A binder for this site has to cover aromatic and aliphatic side chains on a helix and its neighbouring strands, while accommodating the acidic residues that run along the same helix. The chemical problem is to bury the greasy surface without stranding those charges.

The target is a DnaJ-like protein from Natrialbaceae, possibly a single domain of it: MSDENTEVTDHIAWPNSFPRTPPAERTSYPGGFQVTRSEAFQNVLEELATWDGITDVQLKSGAEHQTRNPNKPYANASAEDPGVVAYFTKDGEQMAAACDRWDNLRDNAQDLYHFLHETRMQEQ

The starting binder is a nanobody (VHH): QVQLQESGGGLVQAGGSLRLSCAASGSISSSYTMTWYRQAPGKQREWVATMSSTGILMYASSVEGRFTLSRDNAKNTVYLQMNSLKPEDTAVYYCNLRDIYGDYWGQGTQVTVSS

Here is the predicted structure of the unmutated complex.
Amino acid sequence: MSDENTEVTDHIAWPNSFPRTPPAERTSYPGGFQVTRSEAFQNVLEELATWDGITDVQLKSGAEHQTRNPNKPYANASAEDPGVVAYFTKDGEQMAAACDRWDNLRDNAQDLYHFLHETRMQEQ
Amino acid sequence: QVQLQESGGGLVQAGGSLRLSCAASGSISSSYTMTWYRQAPGKQREWVATMSSTGILMYASSVEGRFTLSRDNAKNTVYLQMNSLKPEDTAVYYCNLRDIYGDYWGQGTQVTVSS
């Protein structure tokens, strides 16, 4: 049952001014997104890479992230905190965007991707 | 047909607080973003903060930690709580809503922060 050898932590460095969704209010995304968790994280990273003026991208979550690819969690890593946060520099200013509305990492990452994509389209 | 009405602006001393409201009326889709911008005289319009219909937030670094977005879905209203106000926050604040049908703007509300 308990495993004291586990060093996995689901503590996210969440932006102080961003409220957290109460755990009881988190559900899965209606109908489900049609991507894997790895694809959802990749979509966020690719969106931010496409966005002119963005640098220093760090994509964080409550799951253990890969040593060789710190912006993505291991495929099988679990987390009690399903939130996803992107930190980045835009036009020289540090910024963050985060999603914890849903009860799993995939849905939060994919929703975050759609938000960033729509926001970039508005800027164009 | 979406109309936006900002309110809550005014004169406040530095260190004070104001809460701006952006009330939306008309046919709003279930998927939208609401954004606050501000513009001081002689300056370009500056993005302040955005909230999605699912609650995703993004703040400009100049206001992070001091300003907070929230919403009341029953009233179709988004709020910008502005704390620890500084003279450089002085501007006309505009709300914007974007959905699949269009990109809508309010008329603006003046915020003046005196030292």
């Amino acid at each position: 049952m308990s495993d004291e050898n586990t060093e996995v932590t689901d503590h996210i460095a969440w932006p102080n001014s961003f409220p957290r969704t109460p755990p009881a209010e988190r559900t899965s995304y209606p109908g489900g997104f049609q991507v894997t968790r790895s694809e959802a994280f990749q979509n966020v990273l690719e969106e931010l890479a496409t966005w002119d003026g963005i640098t220093d991208v760090q994509l964080k979550s409550g799951a253990e992230h890969q040593t060789r690819n710190p912006n993505k969690p291991y495929a099988n890593a679990s987390a009690e905190d399903p939130g996803v946060v992107a930190y980045f520099t835009k036009d020289g200013e540090q910024m963050a965007a985060a999603c914890d509305r849903w009860d799993n990492l995939r849905d939060n990452a994919q929703d975050l991707y759609h938000f960033l994509h729509e926001t970039r389209m508005q800027e164009q | 047909q979406v109309q936006l009405q900002e309110s809550g602006g005014g004169l406040v001393q530095a260190g004070g607080s104001l809460r701006l409201s952006c009330a939306a009326s008309g046919s709003i889709s279930s998927s939208y973003t609401m954004t606050w911008y501000r513009q001081a005289p002689g300056k370009q319009r500056e993005w302040v903060a955005t909230m999605s219909s699912t609650g995703i937030l993004m703040y400009a670094s100049s206001v992070e930690g001091r300003f907070t977005l929230s919403r009341d879905n029953a009233k179709n209203t988004v709020y910008l709580q502005m704390n620890s106000l500084k003279p450089e926050d002085t501007a006309v604040y505009y709300c914007n809503l974007r959905d699949i049908y269009g990109d809508y703007w309010g008329q603006g509300t003046q915020v003046t922060v005196s030292s």

Numbering runs sequentially along each chain rather than following an antibody scheme. All structures are computed, and every statement about binding comes from a prediction, with nothing measured. Each variant is built on and compared with the template, meaning the best design so far. Substituted residues always belong to the binder, and the residues they touch to the target.

The first variant combines T33I in CDR1 with M58F in CDR2. T33 only grazes target F115 and Q122, whereas M58 lies against W51, F88, M95, F115 and T119. The result is a large predicted loss, with no reliable docking. A flexible methionine may fit among these residues in a way a rigid ring cannot, though T33I could also contribute.

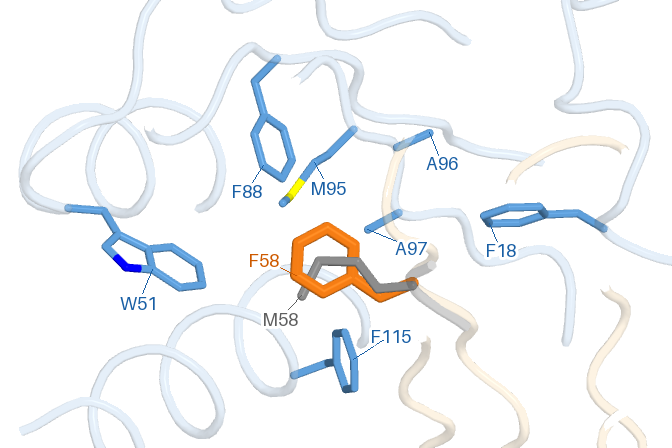
M58F near target W51, F88, M95 and F115, with the old side chain in gray, the new one in orange and target residues in blue. Dashes in these pictures mark polar contacts in a single prediction; only those that persist from model to model count as bonds in the text.

Next come T35S and I56W. T35, in CDR1, brushes target Q122. I56, in CDR2, sits between strand residues A98 and C99 and helix residues D111, L112 and F115. The pair brings a large predicted loss, and the model cannot place the binder with confidence. An indole is plausibly too big for the space isoleucine fills.

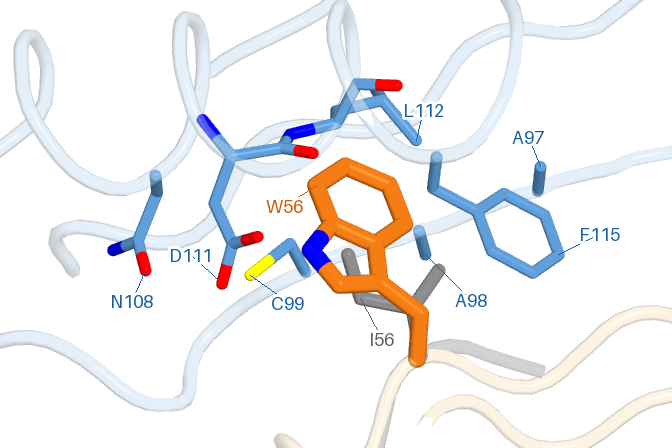
I56W laid onto the template's pose, near target A98, C99, D111, L112 and F115.

I56W is then paired with Y59F, changing the same strand-helix contact along with a CDR2 tyrosine that just reaches target M95. Again the predicted loss is large and the pose uncertain. Tryptophan is the common factor and the likelier cause, although it is never tested alone.

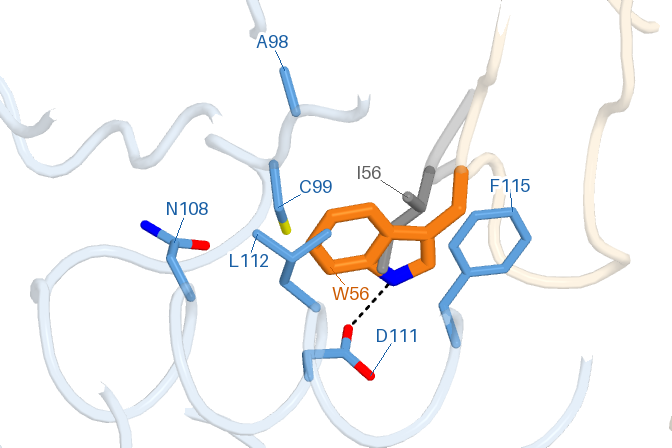
I56W beside target A98, C99, N108, L112 and F115.

T35S with I56E alters the light touch on target Q122 and the packing around L112 and F115. A large predicted loss follows, without a dependable complex. Glutamate would put a charge in mostly nonpolar surroundings, close to the like charge of target D111.

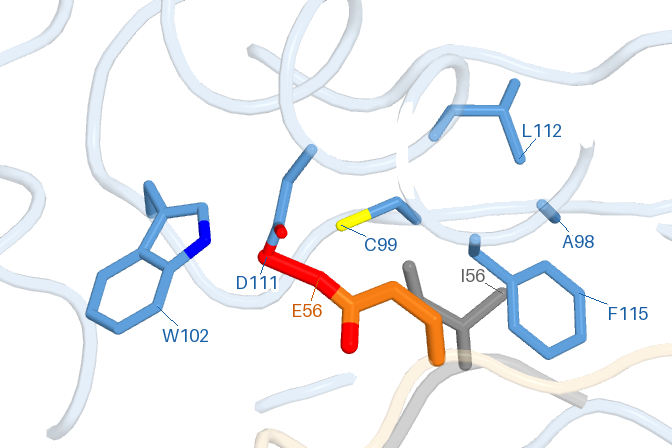
I56E among target A98, C99, D111, L112 and F115.

S52G and R98K change a CDR2 serine resting on target F115 and a CDR3 arginine that forms a salt bridge with E118 and leans on Q122. This variant takes a large predicted loss and has no trustworthy pose. Lysine keeps the charge but lacks arginine's reach and hydrogen-bonding geometry, while glycine may loosen CDR2. Either could be responsible.

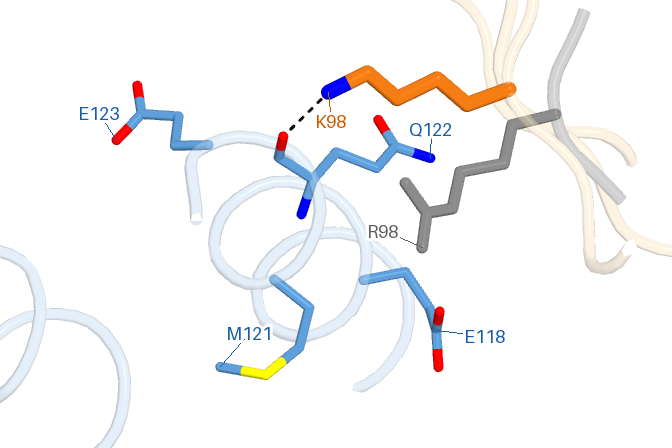
R98K near target E118, M121 and Q122.

T50S and I56S both trim CDR2, where T50 touches target F115 and I56 spans strand and helix. The predicted loss is large, though a pose survives. Both serines contact F115, but position 56 no longer reaches A98, C99, D111 or L112. Binder T33 now packs against F115, and binder L57 and Y59 form backbone hydrogen bonds with target A98 and A96, respectively. Those additions apparently cannot replace the lost nonpolar packing.

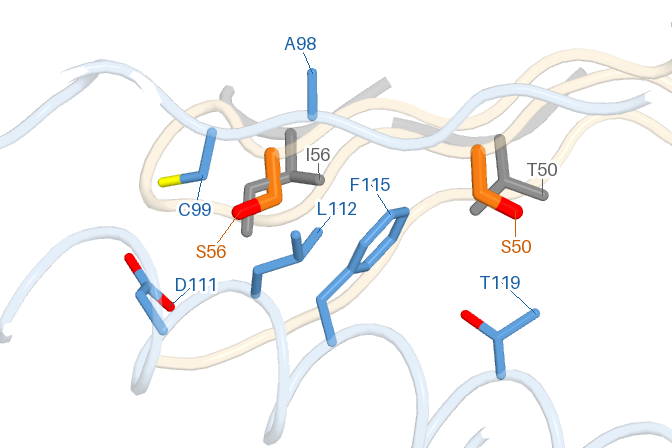
I56S and T50S with target A98, C99, L112, F115 and T119.

S52D and I56V replace two residues that share target F115, the isoleucine also touching A98, C99, D111 and L112. They produce a large predicted loss with no credible docking. Valine is only one carbon shorter, but aspartate against an aromatic ring could be enough to explain the result.

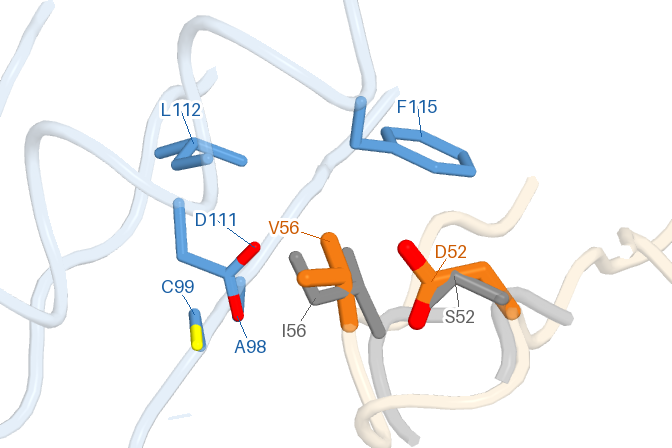
I56V and S52D near target A98, D111, L112 and F115.

S52E comes with R98N, affecting the serine on target F115 and the arginine paired with E118. Here too the predicted loss is large, and the binder finds no convincing position. Adding a negative charge and removing a positive one probably both work against an acidic helix.

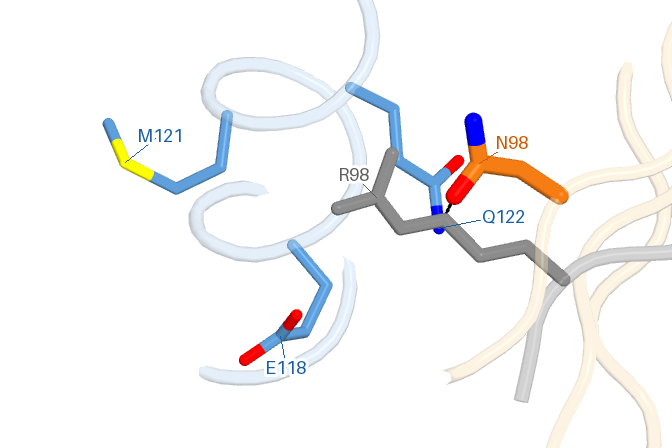
R98N facing target E118, M121 and Q122.

I56P and M58G replace the CDR2 side chains that reach toward target L112 on one side of F115 and W51 and F88 on the other. The variant shows a large predicted loss and no settled pose. Much of the hydrophobic contact is presumably gone, and proline and glycine may disturb the backbone as well.

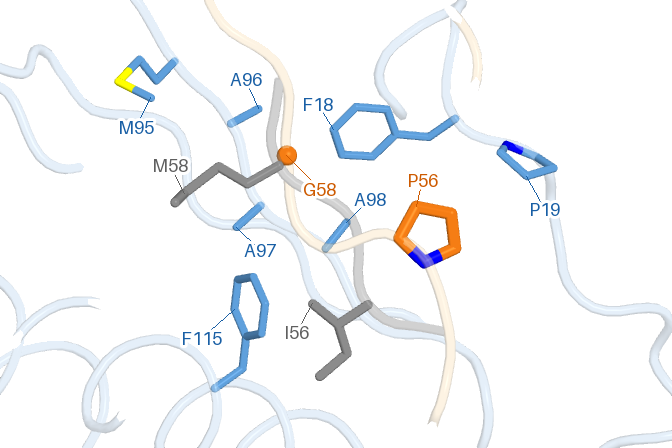
M58G and I56P laid onto the template's pose, near target F18, M95, A98 and F115.

With S52R and Y59L, the original contacts are serine on target F115 and a glancing touch of tyrosine on M95. The outcome is a large predicted loss, with placement unresolved. A positive charge might seem to suit this helix, but arginine may simply have no room where serine sits.

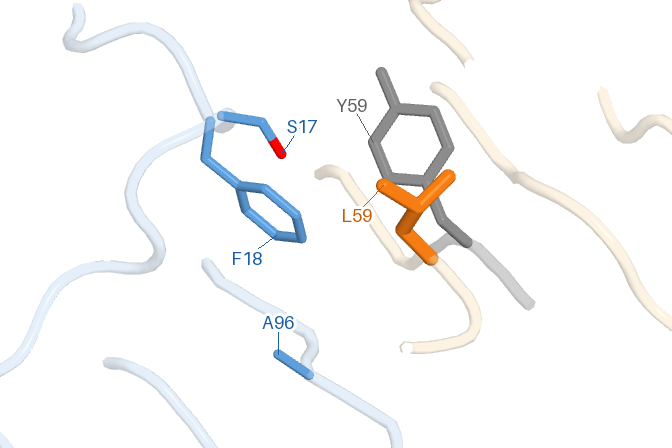
Y59L near target S17, F18 and A96.

I56L and Y59T change the isoleucine packed against target A98, L112 and F115, and the tyrosine at the edge of M95. A large predicted loss results, again without a reliable complex. Leucine matches isoleucine in size and greasiness, so branching may matter here, unless the damage comes from losing the tyrosine.

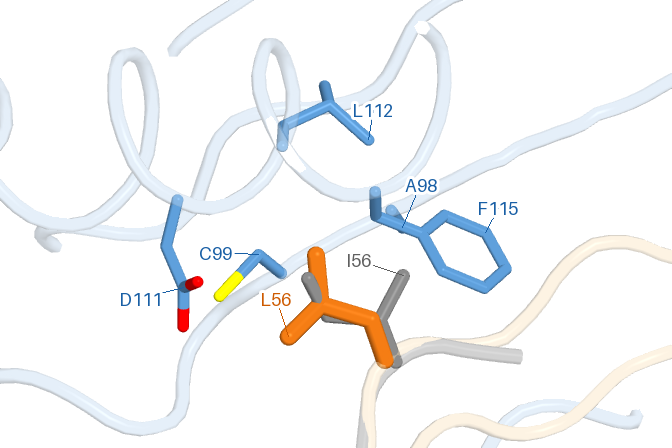
I56L among target A98, C99, D111, L112 and F115.

T35L and S52H enlarge a threonine that skims target Q122 and the serine against F115. The model returns a large predicted loss and no firm pose. Extra bulk at either position could hold the binder off the helix.

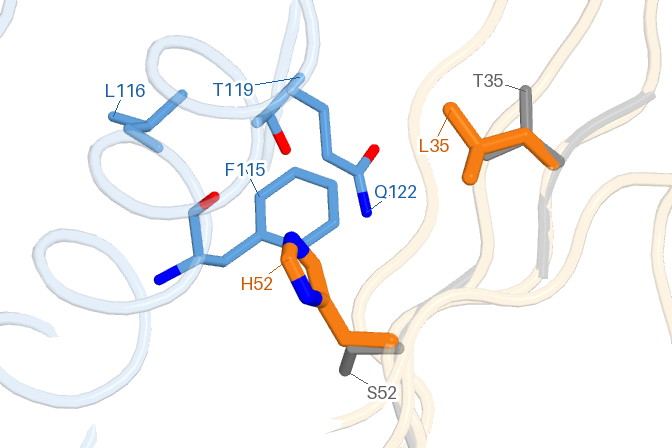
S52H and T35L laid onto the template's pose, with target F115, L116, T119 and Q122.

S52I joins Y59L, at the positions touching target F115 and, faintly, M95. This is another large predicted loss with uncertain docking. Isoleucine ought to suit a phenyl ring chemically, which suggests a problem of space or loop shape, although Y59L remains a suspect.

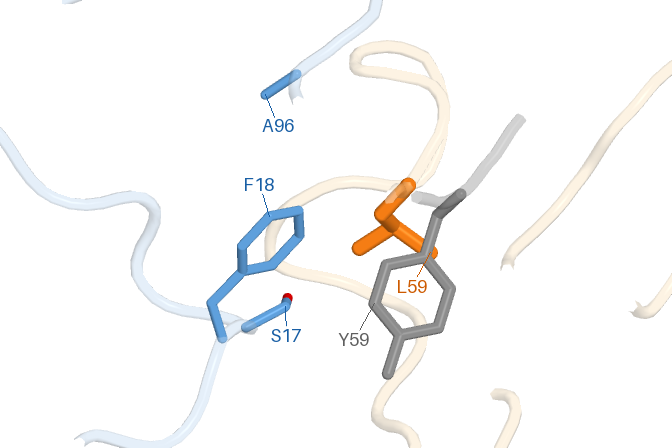
Y59L alongside target S17, F18 and A96.

T33E and I56T alter the faint CDR1 contact with target F115 and Q122 and the CDR2 contact between strand and helix. The predicted loss is large, and no pose can be trusted. Threonine keeps isoleucine's branching but is smaller and more polar, while glutamate may be repelled by target E118.

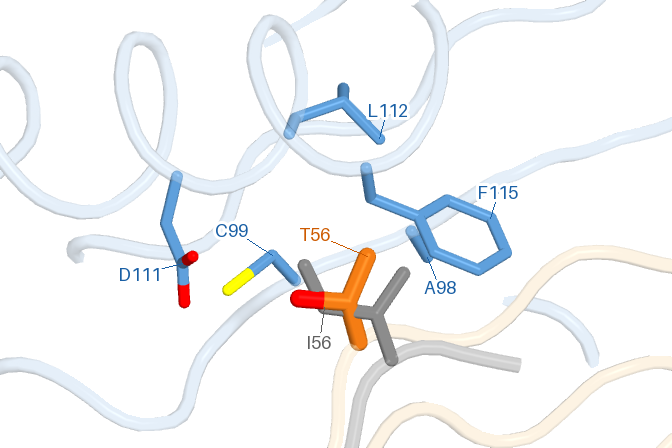
I56T near target A98, C99, D111, L112 and F115.

T50P and L57F replace CDR2 residues that lie on target F115 and F18, respectively. They give a predicted loss, milder than the earlier ones. P50 touches F115 and T119, and F57 reaches F18 and P19. Binder Y59 and S61 make backbone hydrogen bonds with target A96 and Q94, and binder A60 meets target E93, but the salt bridge from binder R98 to target E118 disappears. The binder may be shifting toward the strands at the expense of that charge pair.

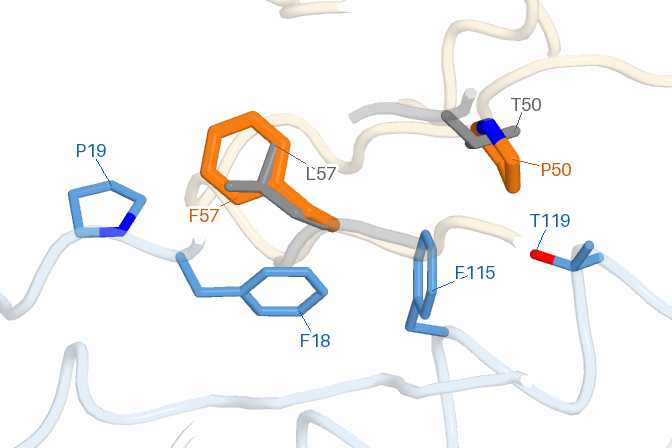
L57F and T50P with target F18, P19, F115 and T119.

S31I and L57M change a CDR1 serine with no consistent target contact and the leucine on target F18. The pair delivers a large predicted gain and becomes the template. I31 just brushes target Y29, and M57 keeps the F18 contact. Elsewhere, binder T35 settles against target Q122, and binder S61 hydrogen-bonds to the backbone of target K90. Methionine's flexibility may let the interface seat better, but these modest changes do not really explain so large a gain or show which substitution earns it.

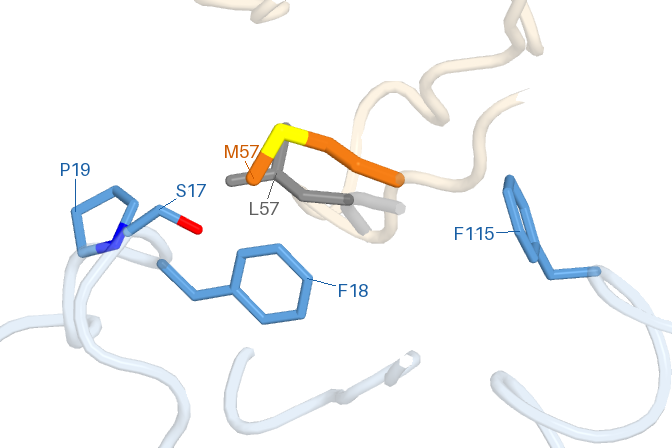
L57M near target S17, F18, P19 and F115.

On this new template come T33N and G55L. T33 now grazes only target Q122, and G55 in CDR2 has no lasting contact. The result is a predicted loss. N33 lies against F115, while L55 finds no steady partner. Binder W47, M57 and Y59 pick up target M95, P19 and F18, respectively, but W47 leaves T119, and binder T35 loses both its packing and a hydrogen bond with Q122. Replacing glycine may reshape the CDR2 turn and pull the binder off that end of the helix.

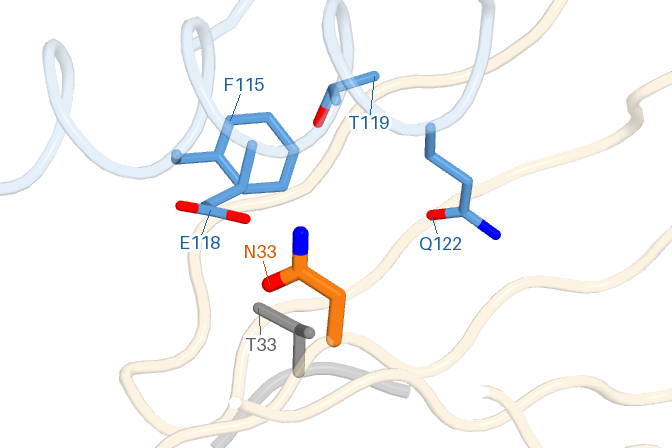
T33N near target F115, E118, T119 and Q122.

T33Y and M34L, both in CDR1, replace the threonine skimming target Q122 and a methionine with no regular target contact. This time there is a predicted gain, and both substitutions enter the template. Y33 packs against F115 and E118, L34 stays out of the interface, and the bond from binder S61 to target K90 is lost. A tyrosine covering more of the helix is the natural explanation, though L34 could help by adjusting the nanobody's core.

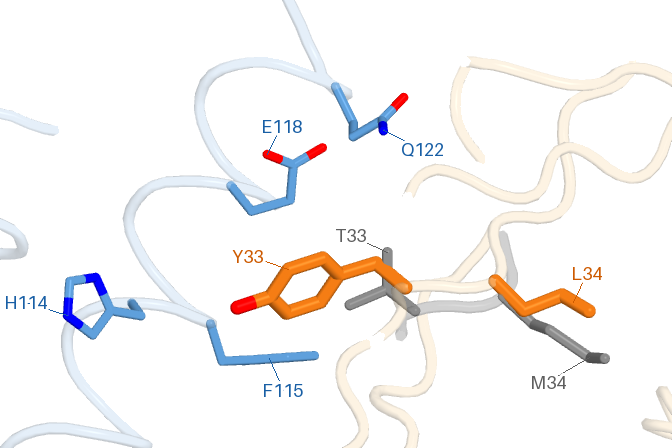
T33Y and M34L with target H114, F115, E118 and Q122.

S52L and T54S change the serine on target F115 and a CDR2 threonine that touches R101, W102 and D111 and hydrogen-bonds to D111. The variant suffers a large predicted loss and cannot be docked reliably. Serine could in principle keep that hydrogen bond, so crowding by leucine seems likelier, though the missing methyl may also count.

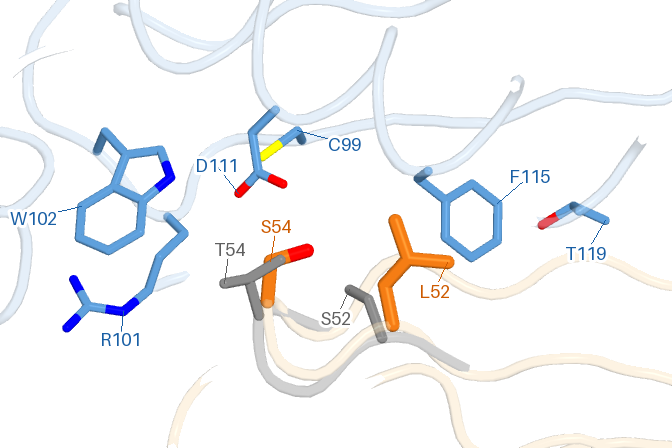
T54S and S52L laid onto the template's pose, near target R101, W102, D111 and F115.

The best design overall carries S31I, T33Y, M34L and L57M. It represents a large predicted gain over the start and has a confidently modelled interface.

Its sequence is: QVQLQESGGGLVQAGGSLRLSCAASGSISSIYYLTWYRQAPGKQREWVATMSSTGIMMYASSVEGRFTLSRDNAKNTVYLQMNSLKPEDTAVYYCNLRDIYGDYWGQGTQVTVSS

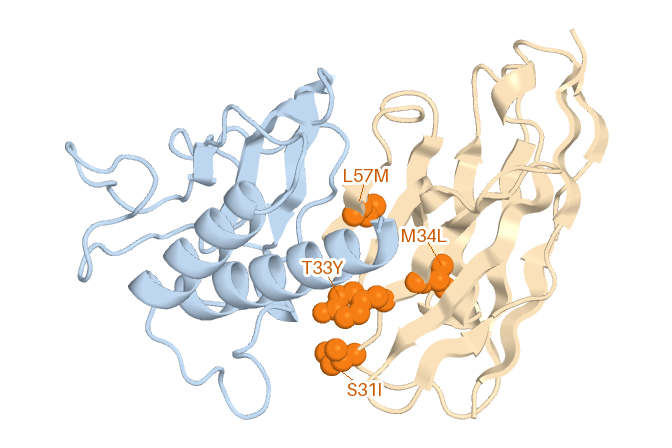
The final complex, with the target in pale blue, the binder in pale orange and side chains that differ from the start as orange spheres.

The predictions favor a binder that surrounds target F115, here with Y33, T50, S52, I56 and M58. Since substitutions always come in pairs, the preferences at individual positions are inferences. Position 56 appears to need isoleucine's size and shape between target A98 and L112, and position 58 a flexible hydrophobe reaching W51 and F88. Position 52 seems to need serine, as every variant replacing it, even with glycine, is a large predicted loss. The favored design also has methionine at 57 against target F18, tyrosine at 33 across the helix, and I31 and L34, whose roles are unclear.

Around that centre, the predictions favor keeping the binder's polar partners: T54 for target D111, R98 for E118 and T35 for Q122. The framework contributes too, with binder W47 on target T119 and E123, S61 hydrogen-bonded to D91, and E64 against E93 and M95. They argue against extra bulk or charge at binder 52 and 56, stripping down the CDR2 hydrophobes, and new acids facing the helix, and they give no support for replacing G55 or Y59. Added contacts along the strands are not predicted to pay when they come with a loss of contacts on the helix.